Designing a minibinder for the Dnt WIF domain

The target is the WIF domain of the Drosophila tyrosine-protein kinase Dnt: VFLNPVEVMRLLGVSAEVYYVREGHINNYALNFIVPVPANVKDISFTWQSLAGRGLPYSINVVSSDQEVLPRPAINVSHSGEIPTTIQTWSIALKCSGLKAAEVDVTVSLEVVLNRSLNNVTHLVFRRKKIC

The starting binder is a helical protein of 81 residues: GLIREIIELIQQNRDYQNPYILELLKNQIYDLLIDEVLEILEIIKETGITEEEYYEIREELYEIAEEIHEEIVEIIDELAA

This is the structural model for those sequences.
Amino acid sequence: VFLNPVEVMRLLGVSAEVYYVREGHINNYALNFIVPVPANVKDISFTWQSLAGRGLPYSINVVSSDQEVLPRPAINVSHSGEIPTTIQTWSIALKCSGLKAAEVDVTVSLEVVLNRSLNNVTHLVFRRKKIC
Amino acid sequence: GLIREIIELIQQNRDYQNPYILELLKNQIYDLLIDEVLEILEIIKETGITEEEYYEIREELYEIAEEIHEEIVEIIDELAA
Repeated sequence: VFLNPVEVMRLLGVSAEVYYVREGHINNYALNFIVPVPANVKDISFTWQSLAGRGLPYSINVVSSDQEVLPRPAINVSHSGEIPTTIQTWSIALKCSGLKAAEVDVTVSLEVVLNRSLNNVTHLVFRRKKIC
Repeated sequence: GLIREIIELIQQNRDYQNPYILELLKNQIYDLLIDEVLEILEIIKETGITEEEYYEIREELYEIAEEIHEEIVEIIDELAA
């Protein structure tokens, strides 16, 4: 799971990649980085690919800290399924209600099952600060 | 090499007063360290070692990369102070 250069440019104003997981190695340093989402940016995206030679079971949960200011973030993929073996990008729509200006915390929780029989499950939490 | 690339990133991102750019710089350096680990592992994979030996080396290389990164972060934080 990573942020491609287009997404990093949209959020931070530089062309770079941010890797959260590379070949099974978790970058906890990147996960602790709370990424800002500027007022004019209406969605956020993530890019993923299974390198296991098979789809990996996942579940996604998205939480807004202030549902009056930023109600129900919407994802464009199923909340559960399998991470594909091809590189794919998915997104979360972040529509501010327009009721007031505030900074809203958005927490994206991703659970990936690496081996169910060994109870090998990875939990990733991505933090965003949406400016409304 | 790796050290040159790290120096170039630091020189290009001299805006130490912007906390978001500073955190991105630290992460870009992390990714460069991981790039180096992965290159070493590709070479080692071709030497015919066992799968168990490969994963032991992999874990040690990641630990070394984490230690190097922590030291570089400390230096960057001192430069930004």

The site on the target mixes nonpolar side chains, including Val8, Leu12, Val14, Phe33 and Pro36, with the rings of Tyr19, His25 and Tyr29 and the charges of Glu17, Arg22, Glu23 and Lys129. All structures and binding outcomes here are computed predictions, and none has been measured.

Each trial makes one or two swaps in the parent sequence, the best design so far. At the outset, the binder has no reliable placement on the target.

1. The first swap is Tyr62 to Gln in the binder's third helix, where the tyrosine's contacts are unknown. When it is introduced, the predicted complex is weaker. The binder remains unplaced, so we can only suspect that the aromatic ring was useful.

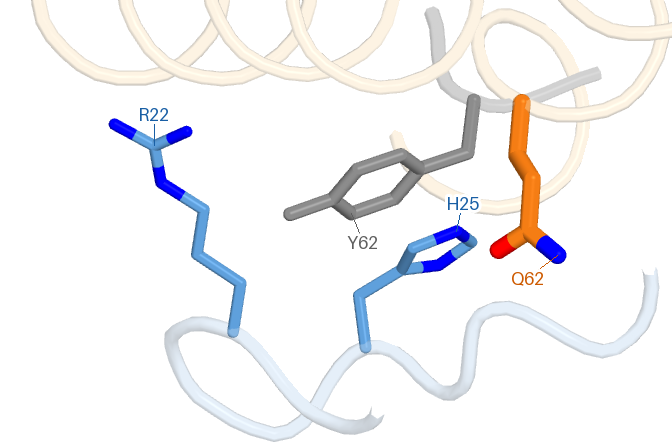
Tyr62 to Gln, with the old side chain gray, the new one orange, and target Arg22 and His25 blue. These views use one predicted model apiece and draw its polar contacts as dashes; the discussion ignores those that don't recur across predictions.

2. Asp31 to Asn removes a charge from helix 2, while Val73 to Asn makes a spot on helix 3 polar. Neither has known partners. Following these swaps, the binder is expected to bind about as tightly as the parent sequence. No clear pose emerges, and neither is kept.

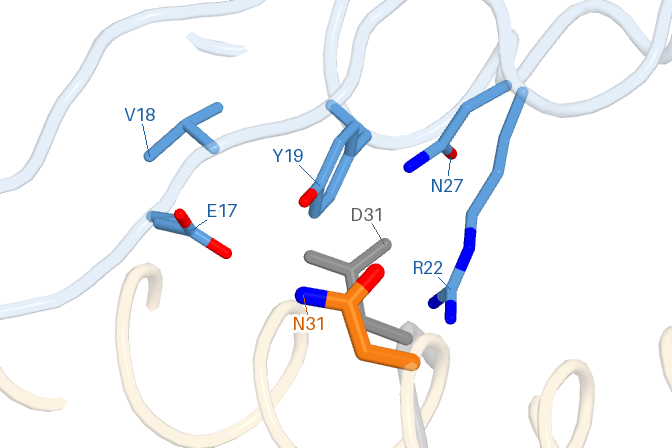
Asp31 to Asn, near target Glu17, Tyr19 and Arg22.

3. Asn27 to Tyr and Leu38 to Glu, both in helix 2 of the unplaced binder: predicted to be a poorer binder than the parent sequence. One adds bulk and the other adds charge, but there are no dependable contacts to explain the loss.

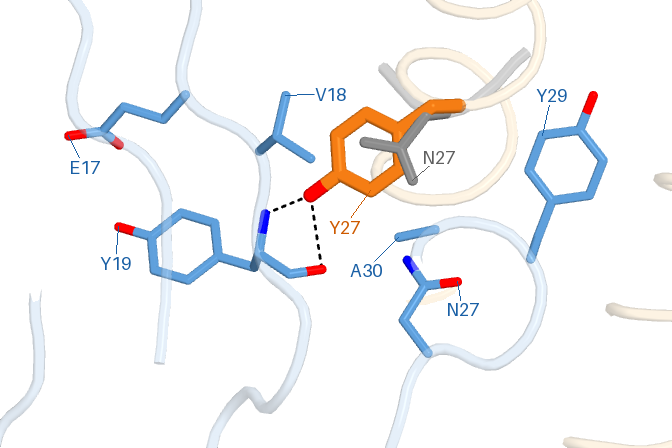
Binder Asn27 to Tyr, among target Tyr19, Asn27, Tyr29 and Ala30.

4. Leu24 to Trp enlarges a side chain on helix 2, and His69 to Leu removes a polar ring from helix 3. After these swaps, the binder is predicted to bind more loosely. Its position is uncertain both before and after, and either swap could be responsible.

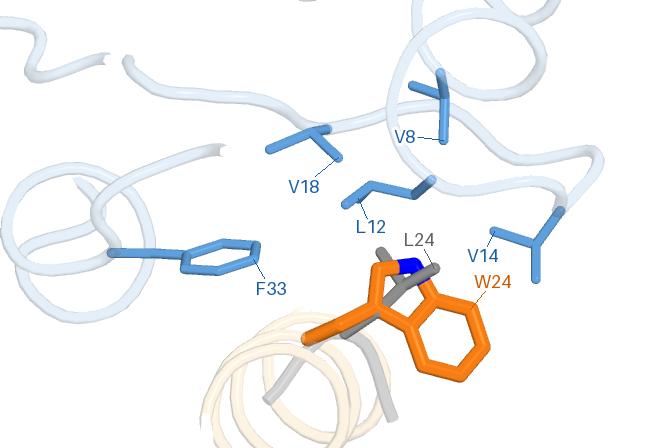
Leu24 to Trp, near target Val8, Leu12, Val14 and Phe33.

5. Leu38 to Asp and Tyr62 to Asn put short polar groups in place of two larger side chains with unknown contacts. With this pair, predicted affinity decreases. There is still no trustworthy pose, though the result echoes the earlier polar swaps at these positions.

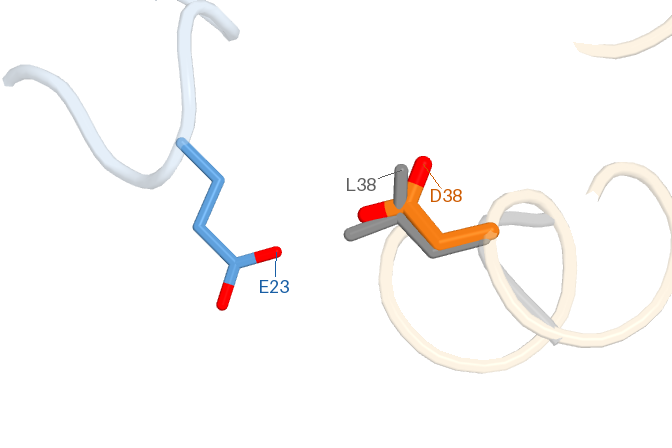
Leu38 to Asp beside target Glu23, with the old binder laid onto the new pose.

6. Asp31 to Asn now comes alone, again without known contacts. When it is introduced, the modelled complex is about as tight as before. The charge seems to matter little in this unplaced binder, and the parent sequence stays.

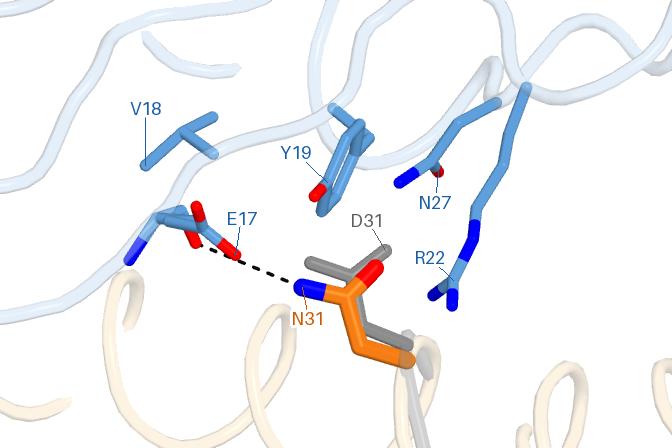
Asp31 to Asn, with target Glu17, Val18, Tyr19, Arg22 and Asn27.

7. Glu66 to Asp shortens an acidic side chain on helix 3 that has no established partner. Following this swap, the binder is predicted to hold about as tightly as the parent sequence. The change is chemically mild, leaves the pose unresolved and is not kept.

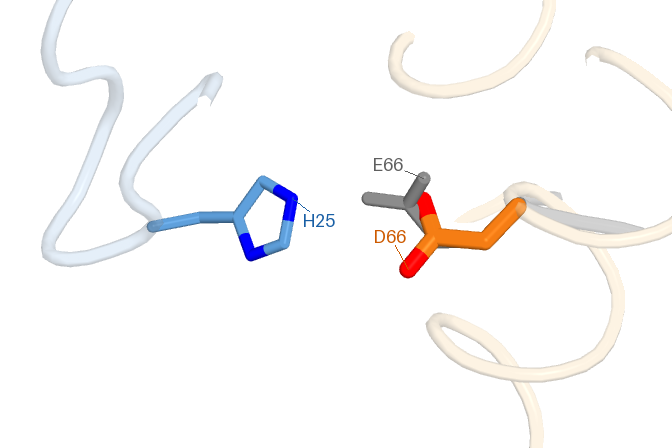
Glu66 to Asp, near target His25.

8. Asn13 to Tyr adds a ring to a binder loop, and Tyr20 to Asp trades a ring for a small acid on helix 2. This pair in the binder: expected to be a better binder than the parent sequence, so both carry forward. A defined pose appears, with Tyr13 against target Val14 and Asp20 against target Pro36. The new ring may cover nonpolar surface, and the acid may suit nearby target Lys129, but this trial cannot divide the credit.

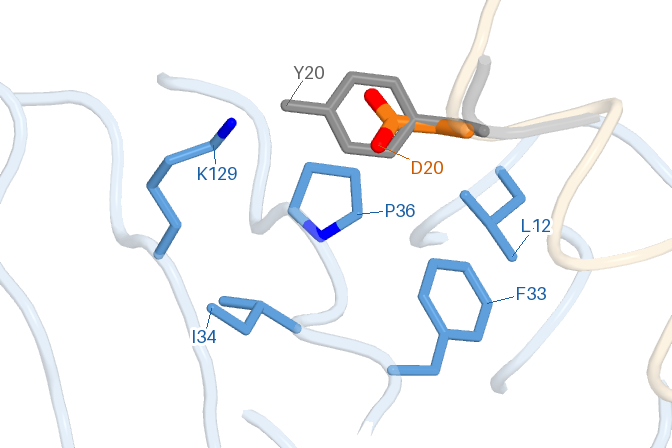
Tyr20 to Asp, near target Phe33, Pro36 and Lys129.

9. Next come binder Glu23 to His and Val73 to Leu. The glutamate, on helix 2, hydrogen-bonds to target Tyr29 and touches target Phe33, while the valine rests on Tyr29. After the swaps, the binder is expected to bind more loosely. The new residues keep those contacts, but others shift. Binder Leu24, Asn27 and Tyr30 lose their packing with target Val8, Ala30 and Tyr29, respectively. That may outweigh the contacts gained with target Leu12 and Asn27.

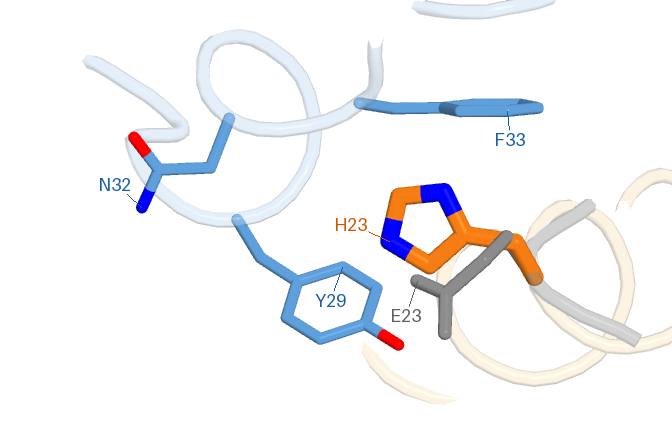
Binder Glu23 to His, beside target Tyr29, Asn32 and Phe33.

10. Arg58 to Leu and Val73 to Trp both alter helix 3. The arginine hydrogen-bonds to the backbone of target Glu23, and the valine touches target Tyr29. With these swaps, predicted affinity falls sharply, and the binder loses its defined pose. Leucine's side chain cannot make that hydrogen bond, and tryptophan may crowd Tyr29. Either could do the damage.

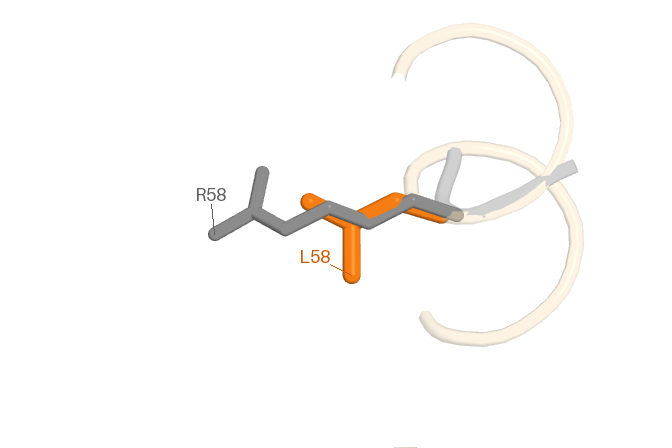
Arg58 to Leu, with the old binder laid onto the new pose and no target residue close enough to draw.

11. Tyr62 to Phe removes the hydroxyl from a ring that lies against target His25. When it is introduced, the predicted complex is tighter, and this becomes the parent sequence. Phe62 still meets His25. Since Gln here fared worse, as did the pair containing Asn, the position probably favors a nonpolar ring, though those trials lacked a clear pose.

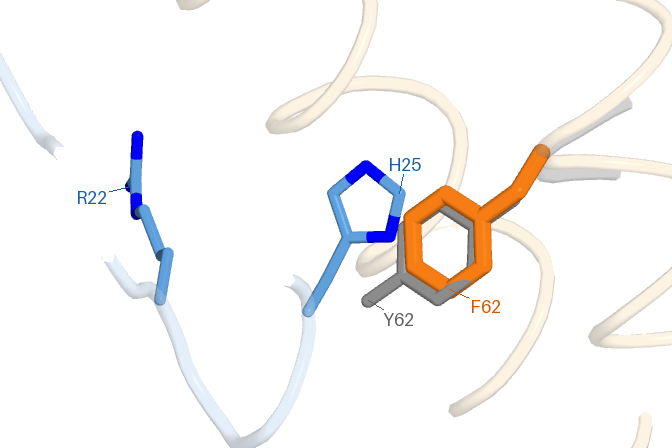
Tyr62 to Phe, beside target Arg22 and His25.

12. Gln12 to Ser in helix 1 and Leu79 to Ile in helix 3 change binder residues that make no consistent contact with the target. Following these swaps, the binder is expected to bind slightly more tightly, and both are kept. Neither new residue settles against the target, although binder Asn27 gains a hydrogen bond to the backbone of target Ala30. Any benefit is presumably indirect.

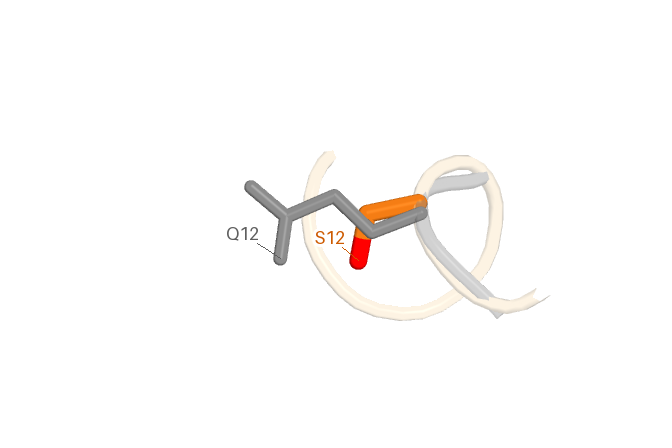
Gln12 to Ser, with no target residue near enough to draw.

13. Ile34 to Leu and Leu38 to Phe change helix 2 residues that touch target His25 and Glu23, respectively. This pair in the binder: predicted to be on par with the parent sequence, which stays. Both keep their partners and also reach target Arg22, while binder Asp20 and Asp31 form salt bridges with target Lys129 and Arg22. These gains may be offset as binder Asn27 loses its bond to target Ala30 and binder Tyr30 leaves target Tyr29.

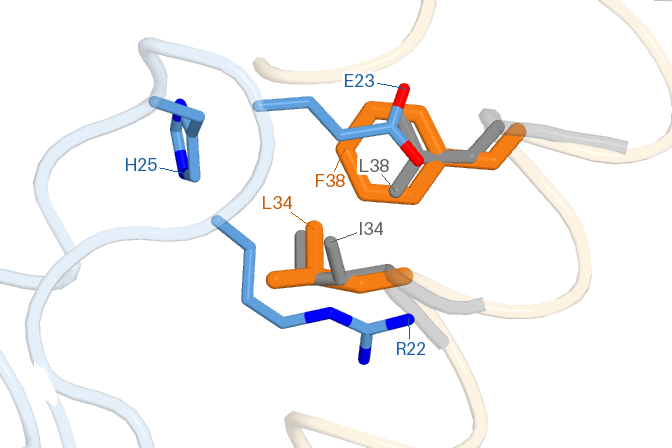
Leu38 to Phe and Ile34 to Leu, with target Arg22, Glu23 and His25.

14. Asp20 to Tyr restores the original ring next to target Pro36, and Asp31 to Asn neutralizes a residue lying against target Tyr19. After these swaps, the binder is predicted to bind far more loosely. Tyr20 still touches Pro36, and Asn31 hydrogen-bonds to the backbone of target Glu17. Despite new contacts elsewhere, binder Ile21 leaves target Leu12 and binder Asn27 leaves target Ala30, suggesting that helix 2 sits less well.

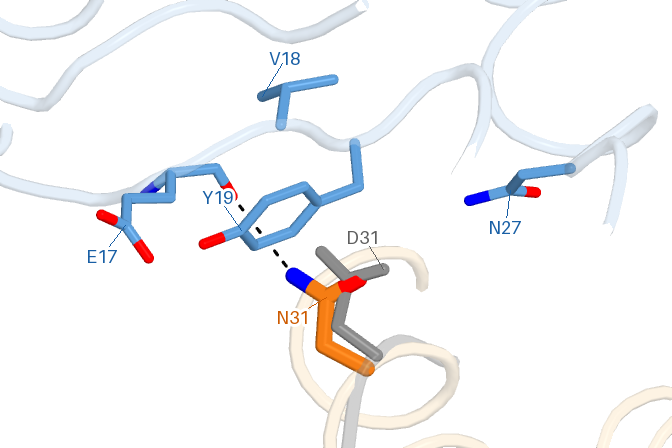
Asp31 to Asn, near target Glu17, Val18 and Tyr19.

15. Asp31 to Asn is tried by itself, at the same contact with target Tyr19. With this swap, predicted affinity stays about level, and the parent sequence is unchanged. Asn31 again bonds to the backbone of target Glu17, and binder Asp20 pairs with target Lys129. Binder Ile21 again leaves target Leu12, so that loss alone cannot explain the previous drop. The comparison points to Tyr20, alone or together with Asn31, perhaps because it is bulky and uncharged.

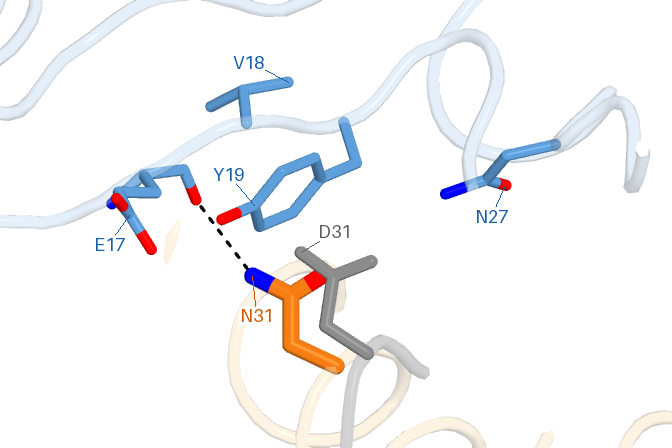
Asp31 to Asn, with target Glu17, Val18, Tyr19 and Asn27.

16. Asp20 to Met removes the acid beside target Pro36. Tyr30 to Asn, also on helix 2, removes a ring that hydrogen-bonds to target His25 and lies against target Asn27 and Tyr29. When both are introduced, the modelled complex is weaker. Met20 touches target Phe33 as well as Pro36, but Asn30 makes only a hydrogen bond to target Asn27. Losing the ring's broad contact, the acid's charge or both could explain the result.

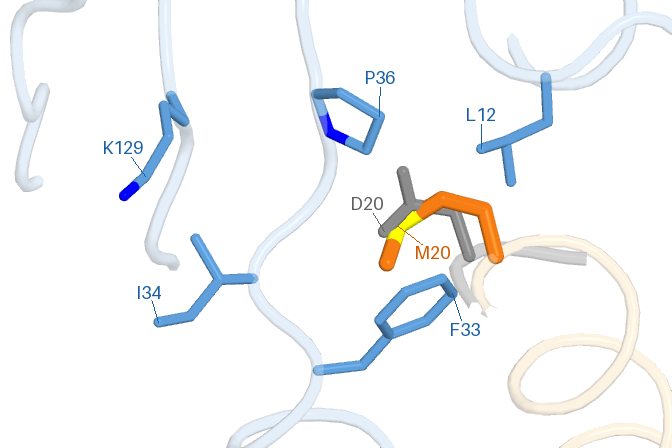
Asp20 to Met, near target Phe33, Pro36 and Lys129.

17. Lys26 to Ile and Gln28 to Lys move a positive charge along helix 2. The old residues touch target Tyr29 and Ala16, respectively. Following these swaps, the binder is predicted to bind much less tightly. Ile26 stays on Tyr29, and Lys28 bonds to the backbone of target Glu17. However, binder Ile21 and Leu24 lose target Leu12, Leu24 also loses target Val8, and binder Glu5 comes close to the like-charged Glu17. Poorer nonpolar packing and charge repulsion are plausible causes.

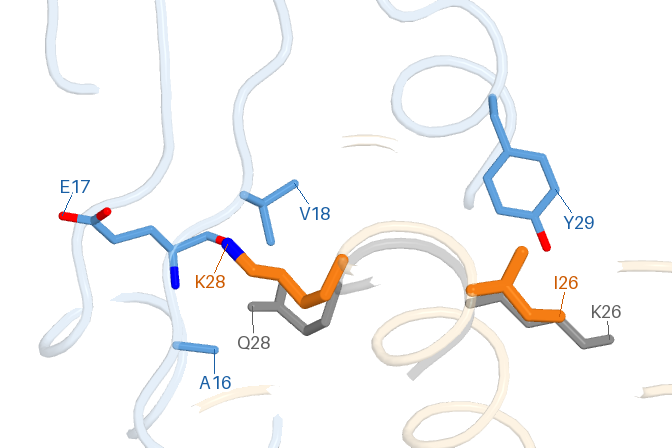
Gln28 to Lys and Lys26 to Ile, with target Ala16, Glu17 and Tyr29.

18. Gln28 to Tyr enlarges the residue against target Ala16, and Arg58 to Asp reverses the charge of the one bonded to target Glu23's backbone. This pair in the binder: expected to be a far poorer binder than the parent sequence. No reliable pose remains. Aspartate cannot replace arginine as a hydrogen-bond donor and may repel Glu23, though crowding by the tyrosine could also contribute.

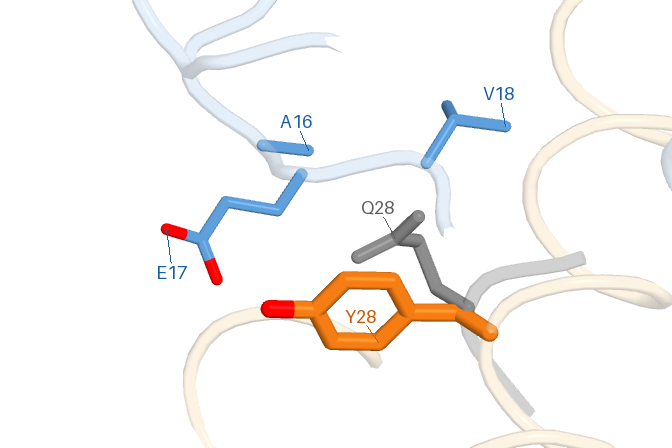
Gln28 to Tyr, near target Ala16, Glu17 and Val18.

The best design comes from trial 12 and carries Gln12 to Ser, Asn13 to Tyr, Tyr20 to Asp, Tyr62 to Phe and Leu79 to Ile. It is predicted to bind far better than the start, with moderate confidence in the interface.

Its sequence is: GLIREIIELIQSYRDYQNPDILELLKNQIYDLLIDEVLEILEIIKETGITEEEYYEIREELFEIAEEIHEEIVEIIDEIAA

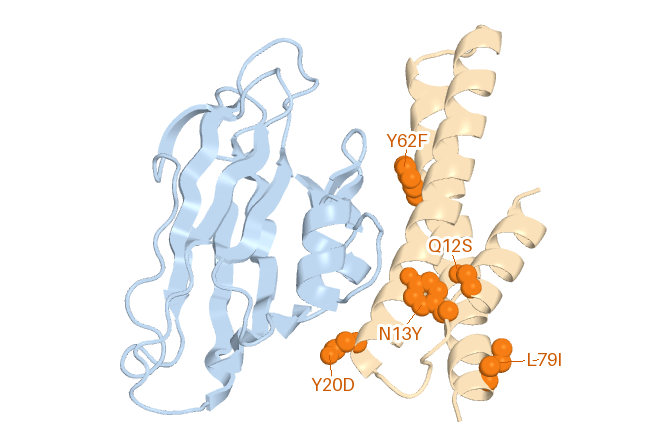
The final complex, with the target pale blue, the binder pale orange and side chains that differ from the start as orange spheres.

For this target, the predictions favor a binder that lays helix 2 across the site. Nonpolar Ile21 and Leu24 together cover target Val8, Leu12, Val14 and Ala16. Binder Glu23, Lys26, Asn27 and Tyr30 surround target Tyr29 with packing and hydrogen bonds, and acidic Asp35 pairs with target Arg22. At binder position 20, a small acid is favored over tyrosine. Position 31 accepts Asp or Asn, and positions 34 and 38 tolerate the nonpolar replacements tried.

On helix 3, the predictions favor a nonpolar ring at 62 against target His25, and the best design retains Arg58 at the backbone of target Glu23 and His69 against target Tyr29. They argue against small polar residues at 62. They also discourage acids at 38, shrinking Tyr30, and replacing Gln28 or Arg58, though those warnings rest on paired swaps. Extra contacts bring no predicted gain in the trials where they cost existing packing along helix 2.